Client: The target is an ABC transporter substrate-binding protein from Nitrospiraceae.

Target sequence: MVVVKSTIDEVIRLVTDEQLKSPEQLSHRRQLLEEAIGKHFDFEEMAKRSLAAHWKGRKRADHEKFVNLFQSLLSKTYAGKIENYSGETVNYLKERLKDGYAEVQTTIVSPKTEITLDYRLLVKDDNWQVYDVVVDGVSLVKNYRVQFDRIIRDSSYEELVKTLREKSEEITAP

Starting nanobody, numbered sequentially along the chain: QVQLQESGGGLVQPGGSLRLSCAASGISLFRFPTGWYRQAPGKERELVAYIYSKGGTEYAESVEGRFTISRDNVKNTLYLQMNSLKPEDTAMYYCRDAFSNSWGQGTQVTVSS

Here is the predicted structure of the unmutated complex.
Amino acid sequence: MVVVKSTIDEVIRLVTDEQLKSPEQLSHRRQLLEEAIGKHFDFEEMAKRSLAAHWKGRKRADHEKFVNLFQSLLSKTYAGKIENYSGETVNYLKERLKDGYAEVQTTIVSPKTEITLDYRLLVKDDNWQVYDVVVDGVSLVKNYRVQFDRIIRDSSYEELVKTLREKSEEITAP
Amino acid sequence: QVQLQESGGGLVQPGGSLRLSCAASGISLFRFPTGWYRQAPGKERELVAYIYSKGGTEYAESVEGRFTISRDNVKNTLYLQMNSLKPEDTAMYYCRDAFSNSWGQGTQVTVSS
Repeated sequence: MVVVKSTIDEVIRLVTDEQLKSPEQLSHRRQLLEEAIGKHFDFEEMAKRSLAAHWKGRKRADHEKFVNLFQSLLSKTYAGKIENYSGETVNYLKERLKDGYAEVQTTIVSPKTEITLDYRLLVKDDNWQVYDVVVDGVSLVKNYRVQFDRIIRDSSYEELVKTLREKSEEITAP
Repeated sequence: QVQLQESGGGLVQPGGSLRLSCAASGISLFRFPTGWYRQAPGKERELVAYIYSKGGTEYAESVEGRFTISRDNVKNTLYLQMNSLKPEDTAMYYCRDAFSNSWGQGTQVTVSS
């Protein structure tokens, strides 16, 4: 819970900072947001789980390129939502711990909507990192795994990479 | 707001060279993969060259060995060095990062004798 709460608090601080709201500060604010989120998100683990069996046997350089594209996809998909924060309430409901894994259940509440966000974490060397997010019951990792597997089976891994570079809007988010 | 401004196009004879530039604002080019794309009249846009955040590059087969993508992180500028130009390279050239979904005006490259 501490990792998830500290990350969310820092994100809220950054998006509400008056000194960062000007148009000329947009790039700097996005950099700070990416750094704050990236401290505790394991994008390589998320990408690996999203490729599943297709991850094996690929060179390190291919993994690095894919992780870069995957993180960019997530950034594009969610940056606007994070930056449009308008005072929604974050409720921390429950934490479960077992065997080096954790799940933190939250809701984000506004007058019109309530969204459930469950964070799945693993620990490496006493460092807890998020490896999946469940948005209203739909796992990000599973959502992308289904789509990535389909593209690879219907075409190729190279076609998936091309899609991520050129037509990323065809990959849907939960 | 992300803005990408292409420049450096022009008319050149076959075998000539050009260097395209893309000045970026509202985004740091080293944070996201970026690339050069081109569109000839009546054809779909195609990827020409791509550079990843850590510096790895990829090229379309048709330009491999002739074109070089690079960036200057201090100037926040993406480049495409185009050598041994052919009439088939005639197109409107655009830069794009992995974050942006919009295309700018581009810069025209025309290779003709």

Consultant: Every structure and outcome here is a model's prediction rather than a measurement.

Client: Would the nanobody's F99R variant be a stronger or a weaker candidate?

Consultant: Much weaker, by prediction. F99 in CDR3 rests against the target's R30, S75, K76 and A79. Arginine gives no reliable binding pose, perhaps because R30 and K76 repel its positive charge. The starting design remains the template, our best so far.

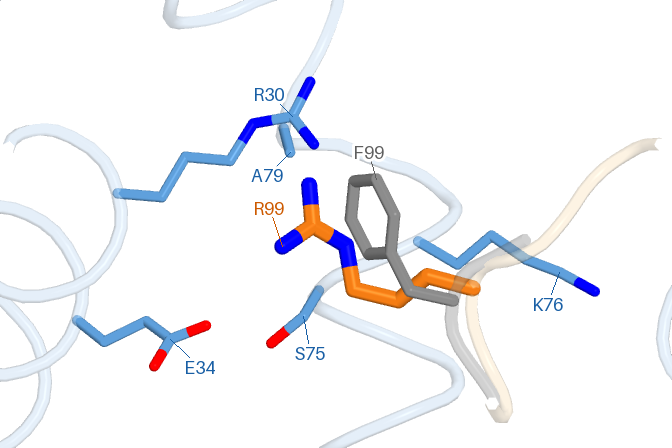
F99R near target R30, S75, K76 and A79, with the old side chain gray, the new one orange and target residues blue. Here and below, any dashes link polar atoms that lie close in one sampled model; the description keeps to bonds found in a majority of the models.

Client: Does Y52W weaken the interaction?

Consultant: Yes, predicted binding falls sharply. Y52 in CDR2 fits against the target's K65, N68 and L69. Tryptophan leaves the complex uncertain; its larger ring may not fit that helical surface.

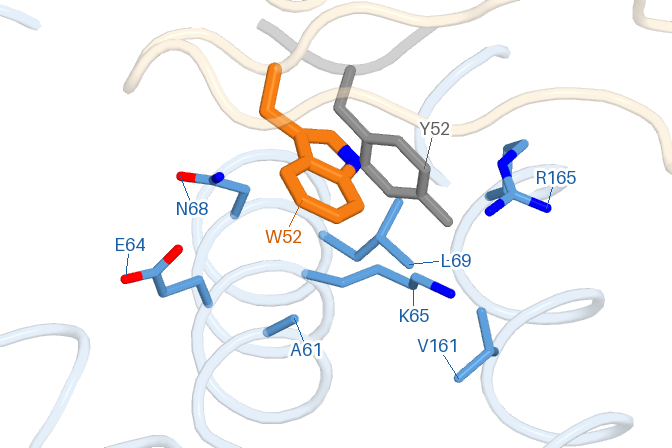
Y52W beside target K65, N68 and L69.

Client: What's the binding verdict on F30S with A98L?

Consultant: Indifferent: no real change is predicted, so the template stays. F30 only grazes target Q31, and serine has no steady partner. A98 brushes target S72 and K76, whereas leucine lies against S168 and E169 and makes a backbone hydrogen bond to K76. The binder shifts: its Y37 gains a hydrogen bond to target E169, but its Y50 and Y52 leave target L69, and its E58 loses target K65. Gains and losses may cancel.

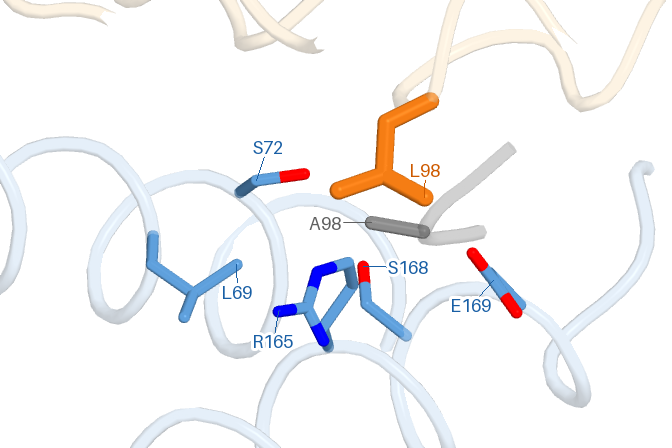
A98L near target S72, S168 and E169.

Client: Would you keep or drop F32L with A98L?

Consultant: Drop it; modelled binding suffers badly. F32 in CDR1 touches target E34, S72 and S75, while A98 makes only glancing contact. The candidate has no convincing pose. Since A98L is tolerated alongside F30S, losing the aromatic ring is the likelier cause.

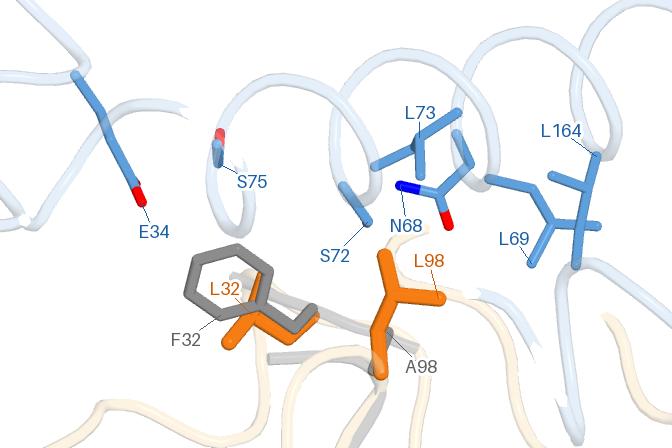
F32L and A98L near target E34, S72 and S75.

Client: Can you tell me whether Y52D damages the interface?

Consultant: Yes, binding is expected to suffer greatly, with no dependable pose. Aspartate might seem to suit target K65, but it probably cannot replace the ring's packing across K65, N68 and L69.

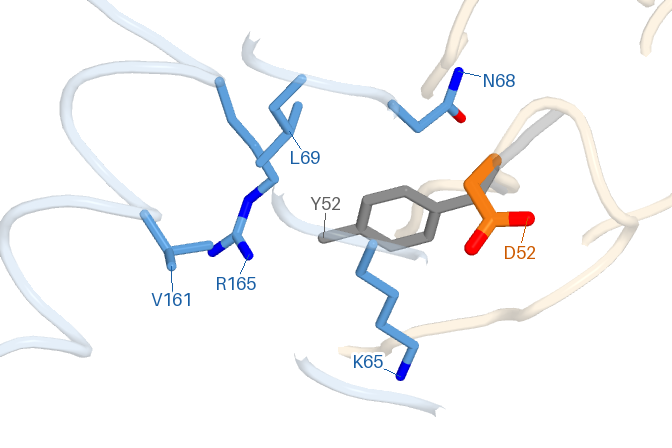
Y52D beside target K65, N68 and L69.

Client: Would E58D with N101I make a stronger or a weaker candidate?

Consultant: Far weaker, the predictions suggest. E58 forms salt bridges with target K65 and R165, and N101 hydrogen-bonds to target K76. Aspartate shortens the acid, and isoleucine's side chain cannot hydrogen-bond. No clear pose emerges, and this pair alone cannot separate the effects.

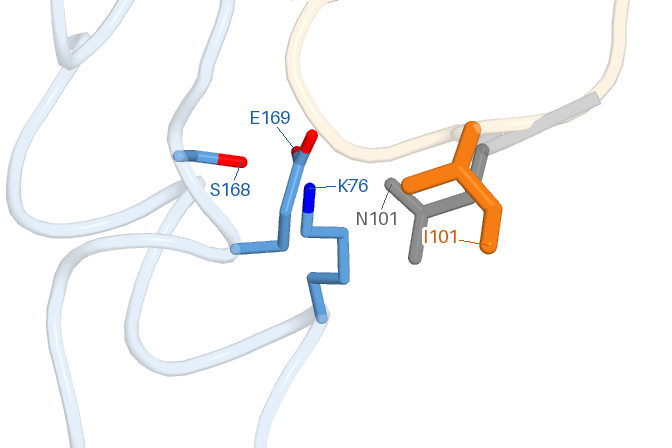
N101I near target K76, S168 and E169.

Client: Does I27L weaken the interaction?

Consultant: Yes, severely in the model, which cannot place the candidate reliably. The binder's I27 in CDR1 only skims the target's S27, so the contacts don't explain this.

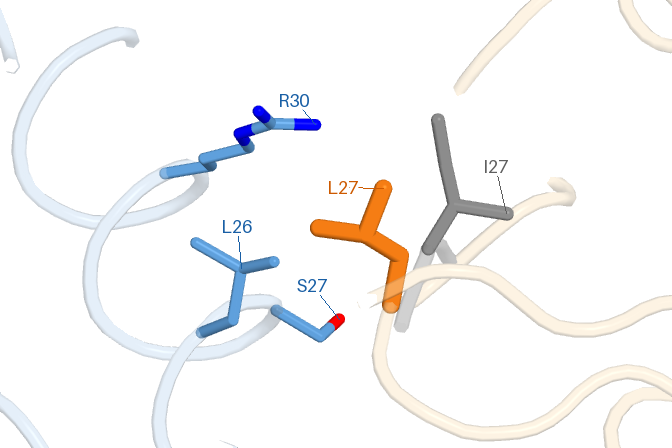
I27L near target L26, S27 and R30.

Client: What's the verdict on E58W?

Consultant: Unfavorable: much weaker predicted binding, and an uncertain pose. A bulky neutral ring replaces the acid paired with target K65 and R165, presumably forfeiting those salt bridges.

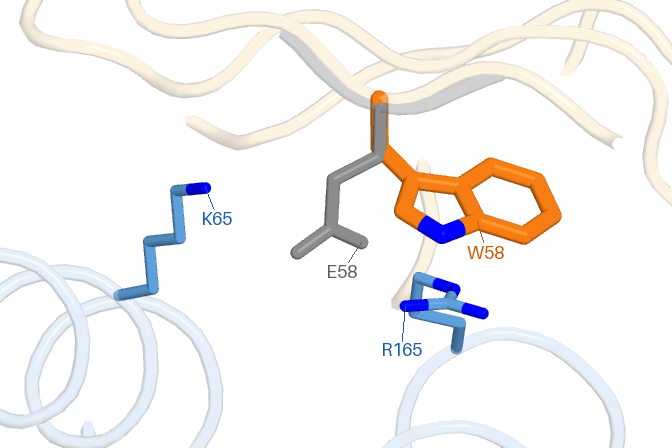
E58W beside target K65 and R165.

Client: Would you keep or drop E58D alone?

Consultant: Keep it; predicted binding improves, and this becomes the template. Aspartate retains the bridges to target K65 and R165, while the binder's T57 gains a backbone hydrogen bond to K65. The shorter acid may draw CDR2 closer. This also points to N101I as the problem in the earlier pair.

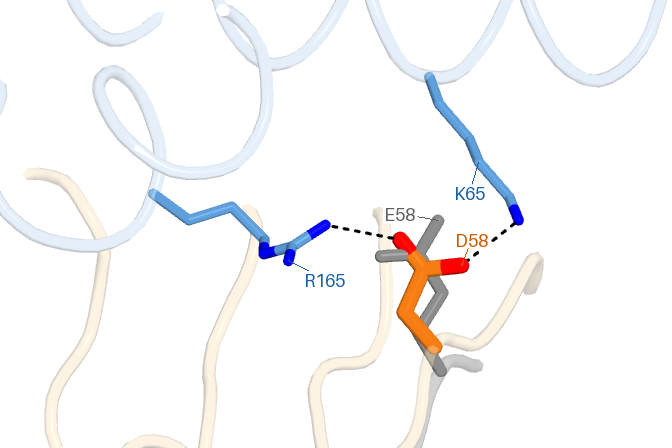
E58D beside target K65 and R165.

Client: Can you tell me whether D58E with N101K damages the interface?

Consultant: Yes, computed binding suffers heavily, and the pose becomes unreliable. D58E undoes the last gain, but glutamate forms the same bridges in the starting design. Suspicion therefore falls mainly on N101K, which replaces a hydrogen-bond partner of target K76 with a like charge.

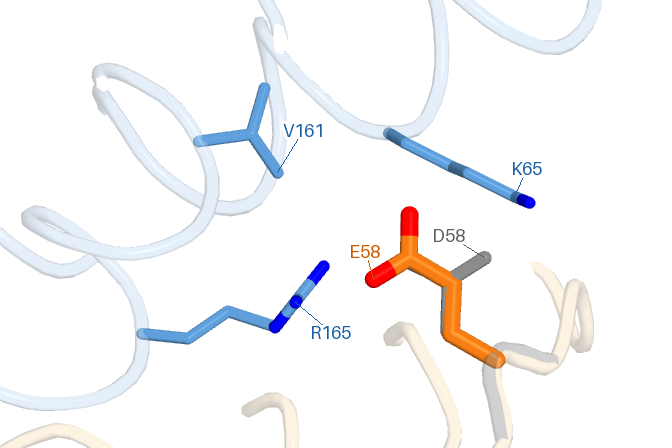
D58E near target K65, V161 and R165.

Client: Would P33A be a stronger or a weaker candidate?

Consultant: Much weaker, as modelled. P33 sits against target N68, and alanine yields no trustworthy placement. Proline restricts the backbone, so it may shape CDR1 as well as supply contact.

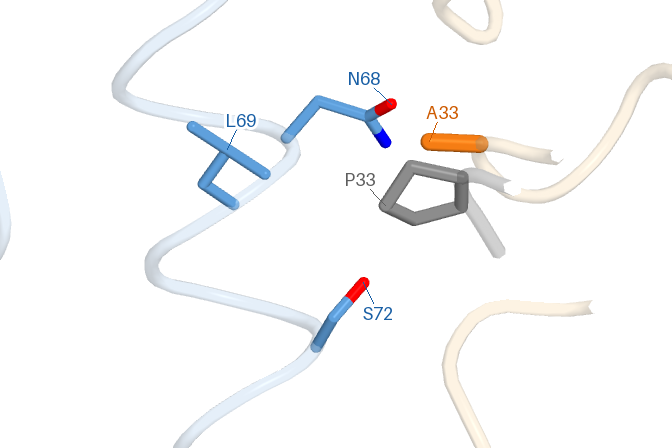
P33A near target N68, L69 and S72.

Client: Does S53T weaken the interaction?

Consultant: No, the predicted interaction tightens, and T53 joins D58 in the template. Threonine keeps serine's backbone and side-chain hydrogen bonds to target N68 and adds packing there, plausibly through its extra methyl group. Elsewhere, binder R31 gains contact with target Q31, and binder Y37 and R96 with target E166, while binder F32 loses target E34.

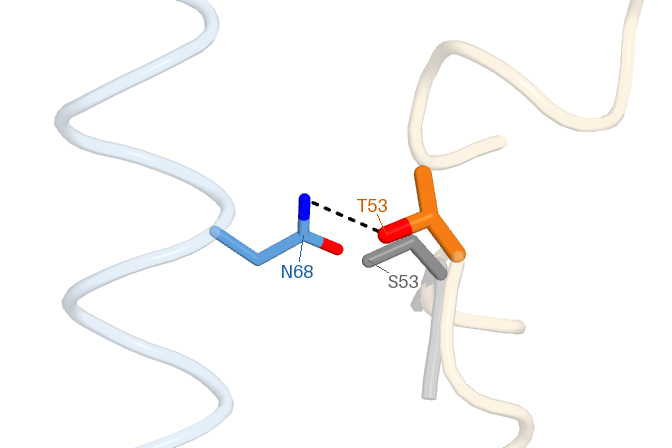
S53T beside target N68.

Client: What's the verdict on F32Y with F99M?

Consultant: Favorable: stronger predicted binding, so both mutations enter the template. F32 touches target S75, whereas tyrosine lies against E34 and hydrogen-bonds to it, a natural role for its hydroxyl. At 99, flexible methionine keeps target K76 and trades R30 for S75. Neither mutation is tried alone, so the credit can't be divided.

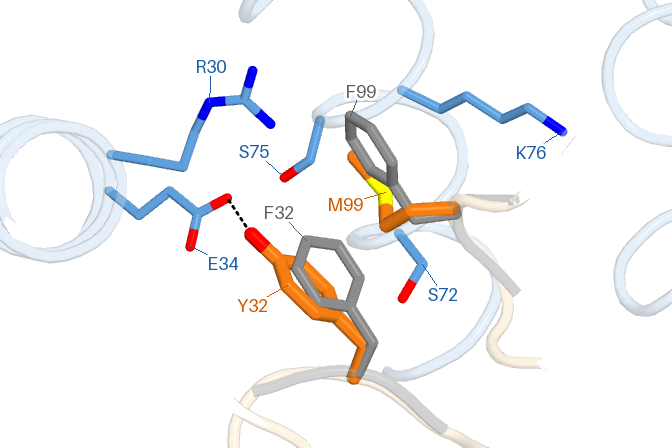
F32Y and F99M near target R30, E34, S75 and K76.

Client: Would you keep or drop Y32K with Y52W?

Consultant: Drop it; expected binding deteriorates greatly, with no settled pose. Lysine could in principle pair with target E34, but it removes the ring resting there. Y52W removes the tyrosine that now also hydrogen-bonds to target R165. That mutation is already damaging alone, so lysine's own effect is unclear.

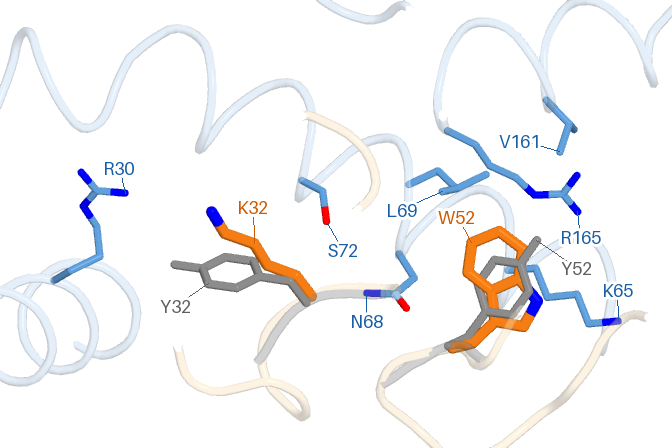
Y32K and Y52W near target R30, K65, N68 and R165.

Client: Can you tell me whether Y50Q damages the interface?

Consultant: Yes, a large loss is predicted. Y50 in CDR2 leans on target L69 and R165. Glutamine leaves the placement in doubt, probably because it lacks a broad ring to cover those side chains.

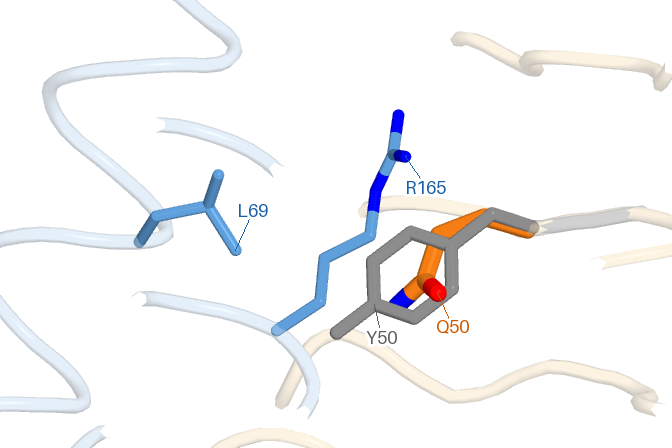
Y50Q beside target L69 and R165.

Client: Would R31K with Y50S be stronger or weaker?

Consultant: Far weaker in the model, with no credible pose. R31 touches target Q31 and forms salt bridges with E34 and E35; lysine keeps the charge with less reach. Serine removes the ring against target L69 and R165. Given Y50Q, that could suffice, though neither mutation is isolated.

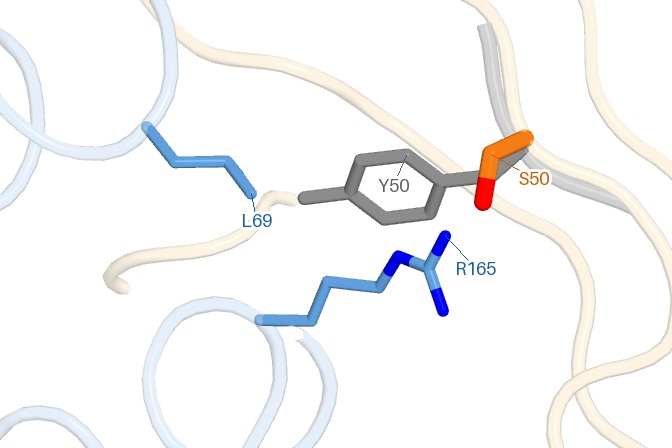
Y50S beside target L69 and R165.

Client: Does K54S weaken the interaction?

Consultant: No, predicted binding is essentially unaffected. Neither lysine nor serine at this CDR2 position holds a lasting target contact, which may explain the tolerance. The template keeps K54.

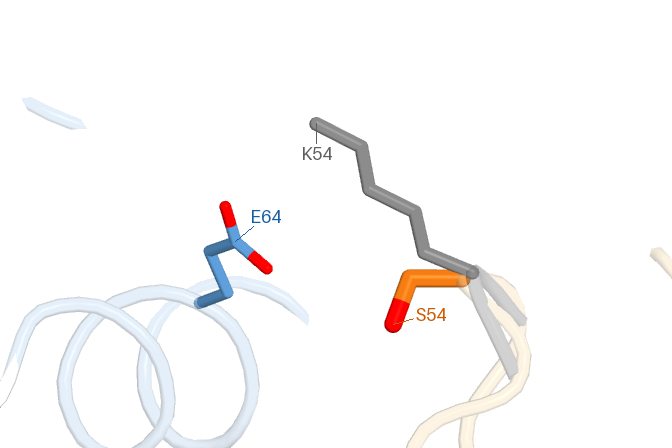
K54S near target E64.

Client: What's the verdict on D58N?

Consultant: Unfavorable: far weaker computed binding. Asparagine is about the size of aspartate but cannot form its salt bridges with target K65 and R165, and no firm pose results. Charge appears to be what matters most here.

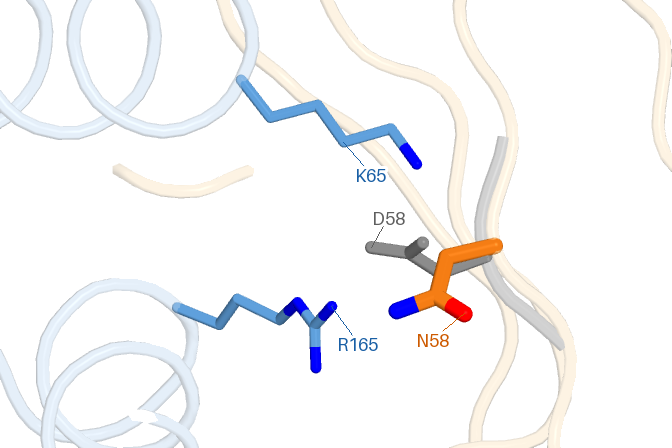
D58N beside target K65 and R165.

Client: Which candidate is best overall?

Consultant: The template carrying F32Y, S53T, E58D and F99M. Its predicted binding is far better than the starting design's, and its interface is modelled with confidence.

Final sequence: QVQLQESGGGLVQPGGSLRLSCAASGISLFRYPTGWYRQAPGKERELVAYIYTKGGTDYAESVEGRFTISRDNVKNTLYLQMNSLKPEDTAMYYCRDAMSNSWGQGTQVTVSS

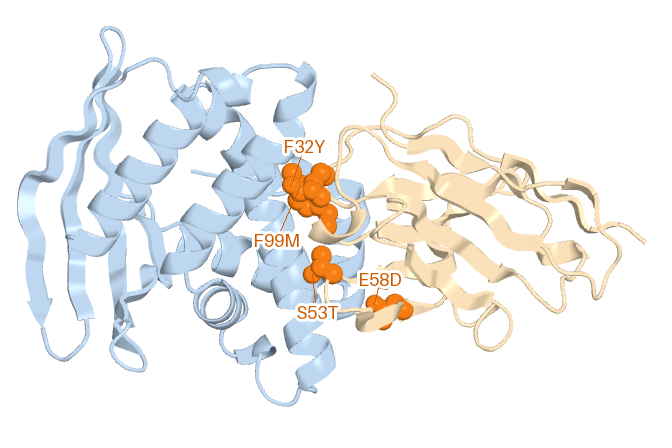
The final complex, with the target pale blue, the binder pale orange and side chains that differ from the start as orange spheres.

Client: What does this target want from a binder?

Consultant: The predictions favor matched charges and close packing along its helices. In CDR2, that means an acid at 58, preferably aspartate, for target K65 and R165; tyrosines at 50 and 52 over target L69 and R165; and threonine at 53 for target N68.

In CDR1, the favored design has arginine at 31 facing target E34 and E35, tyrosine at 32 bonding to E34, and proline at 33 against target N68. In CDR3, it meets target K76 with uncharged side chains: methionine at 99, supported only together with Y32, and hydrogen-bonding asparagine at 101. Framework Y37 and L47 add packing against target E166 and R165.

The predictions argue against adding positive charge near target K76, neutralizing the binder's position 58, removing the rings at 50 or 52, or enlarging 52. They also favor leaving the binder's P33 and I27 in place, however mild a replacement looks.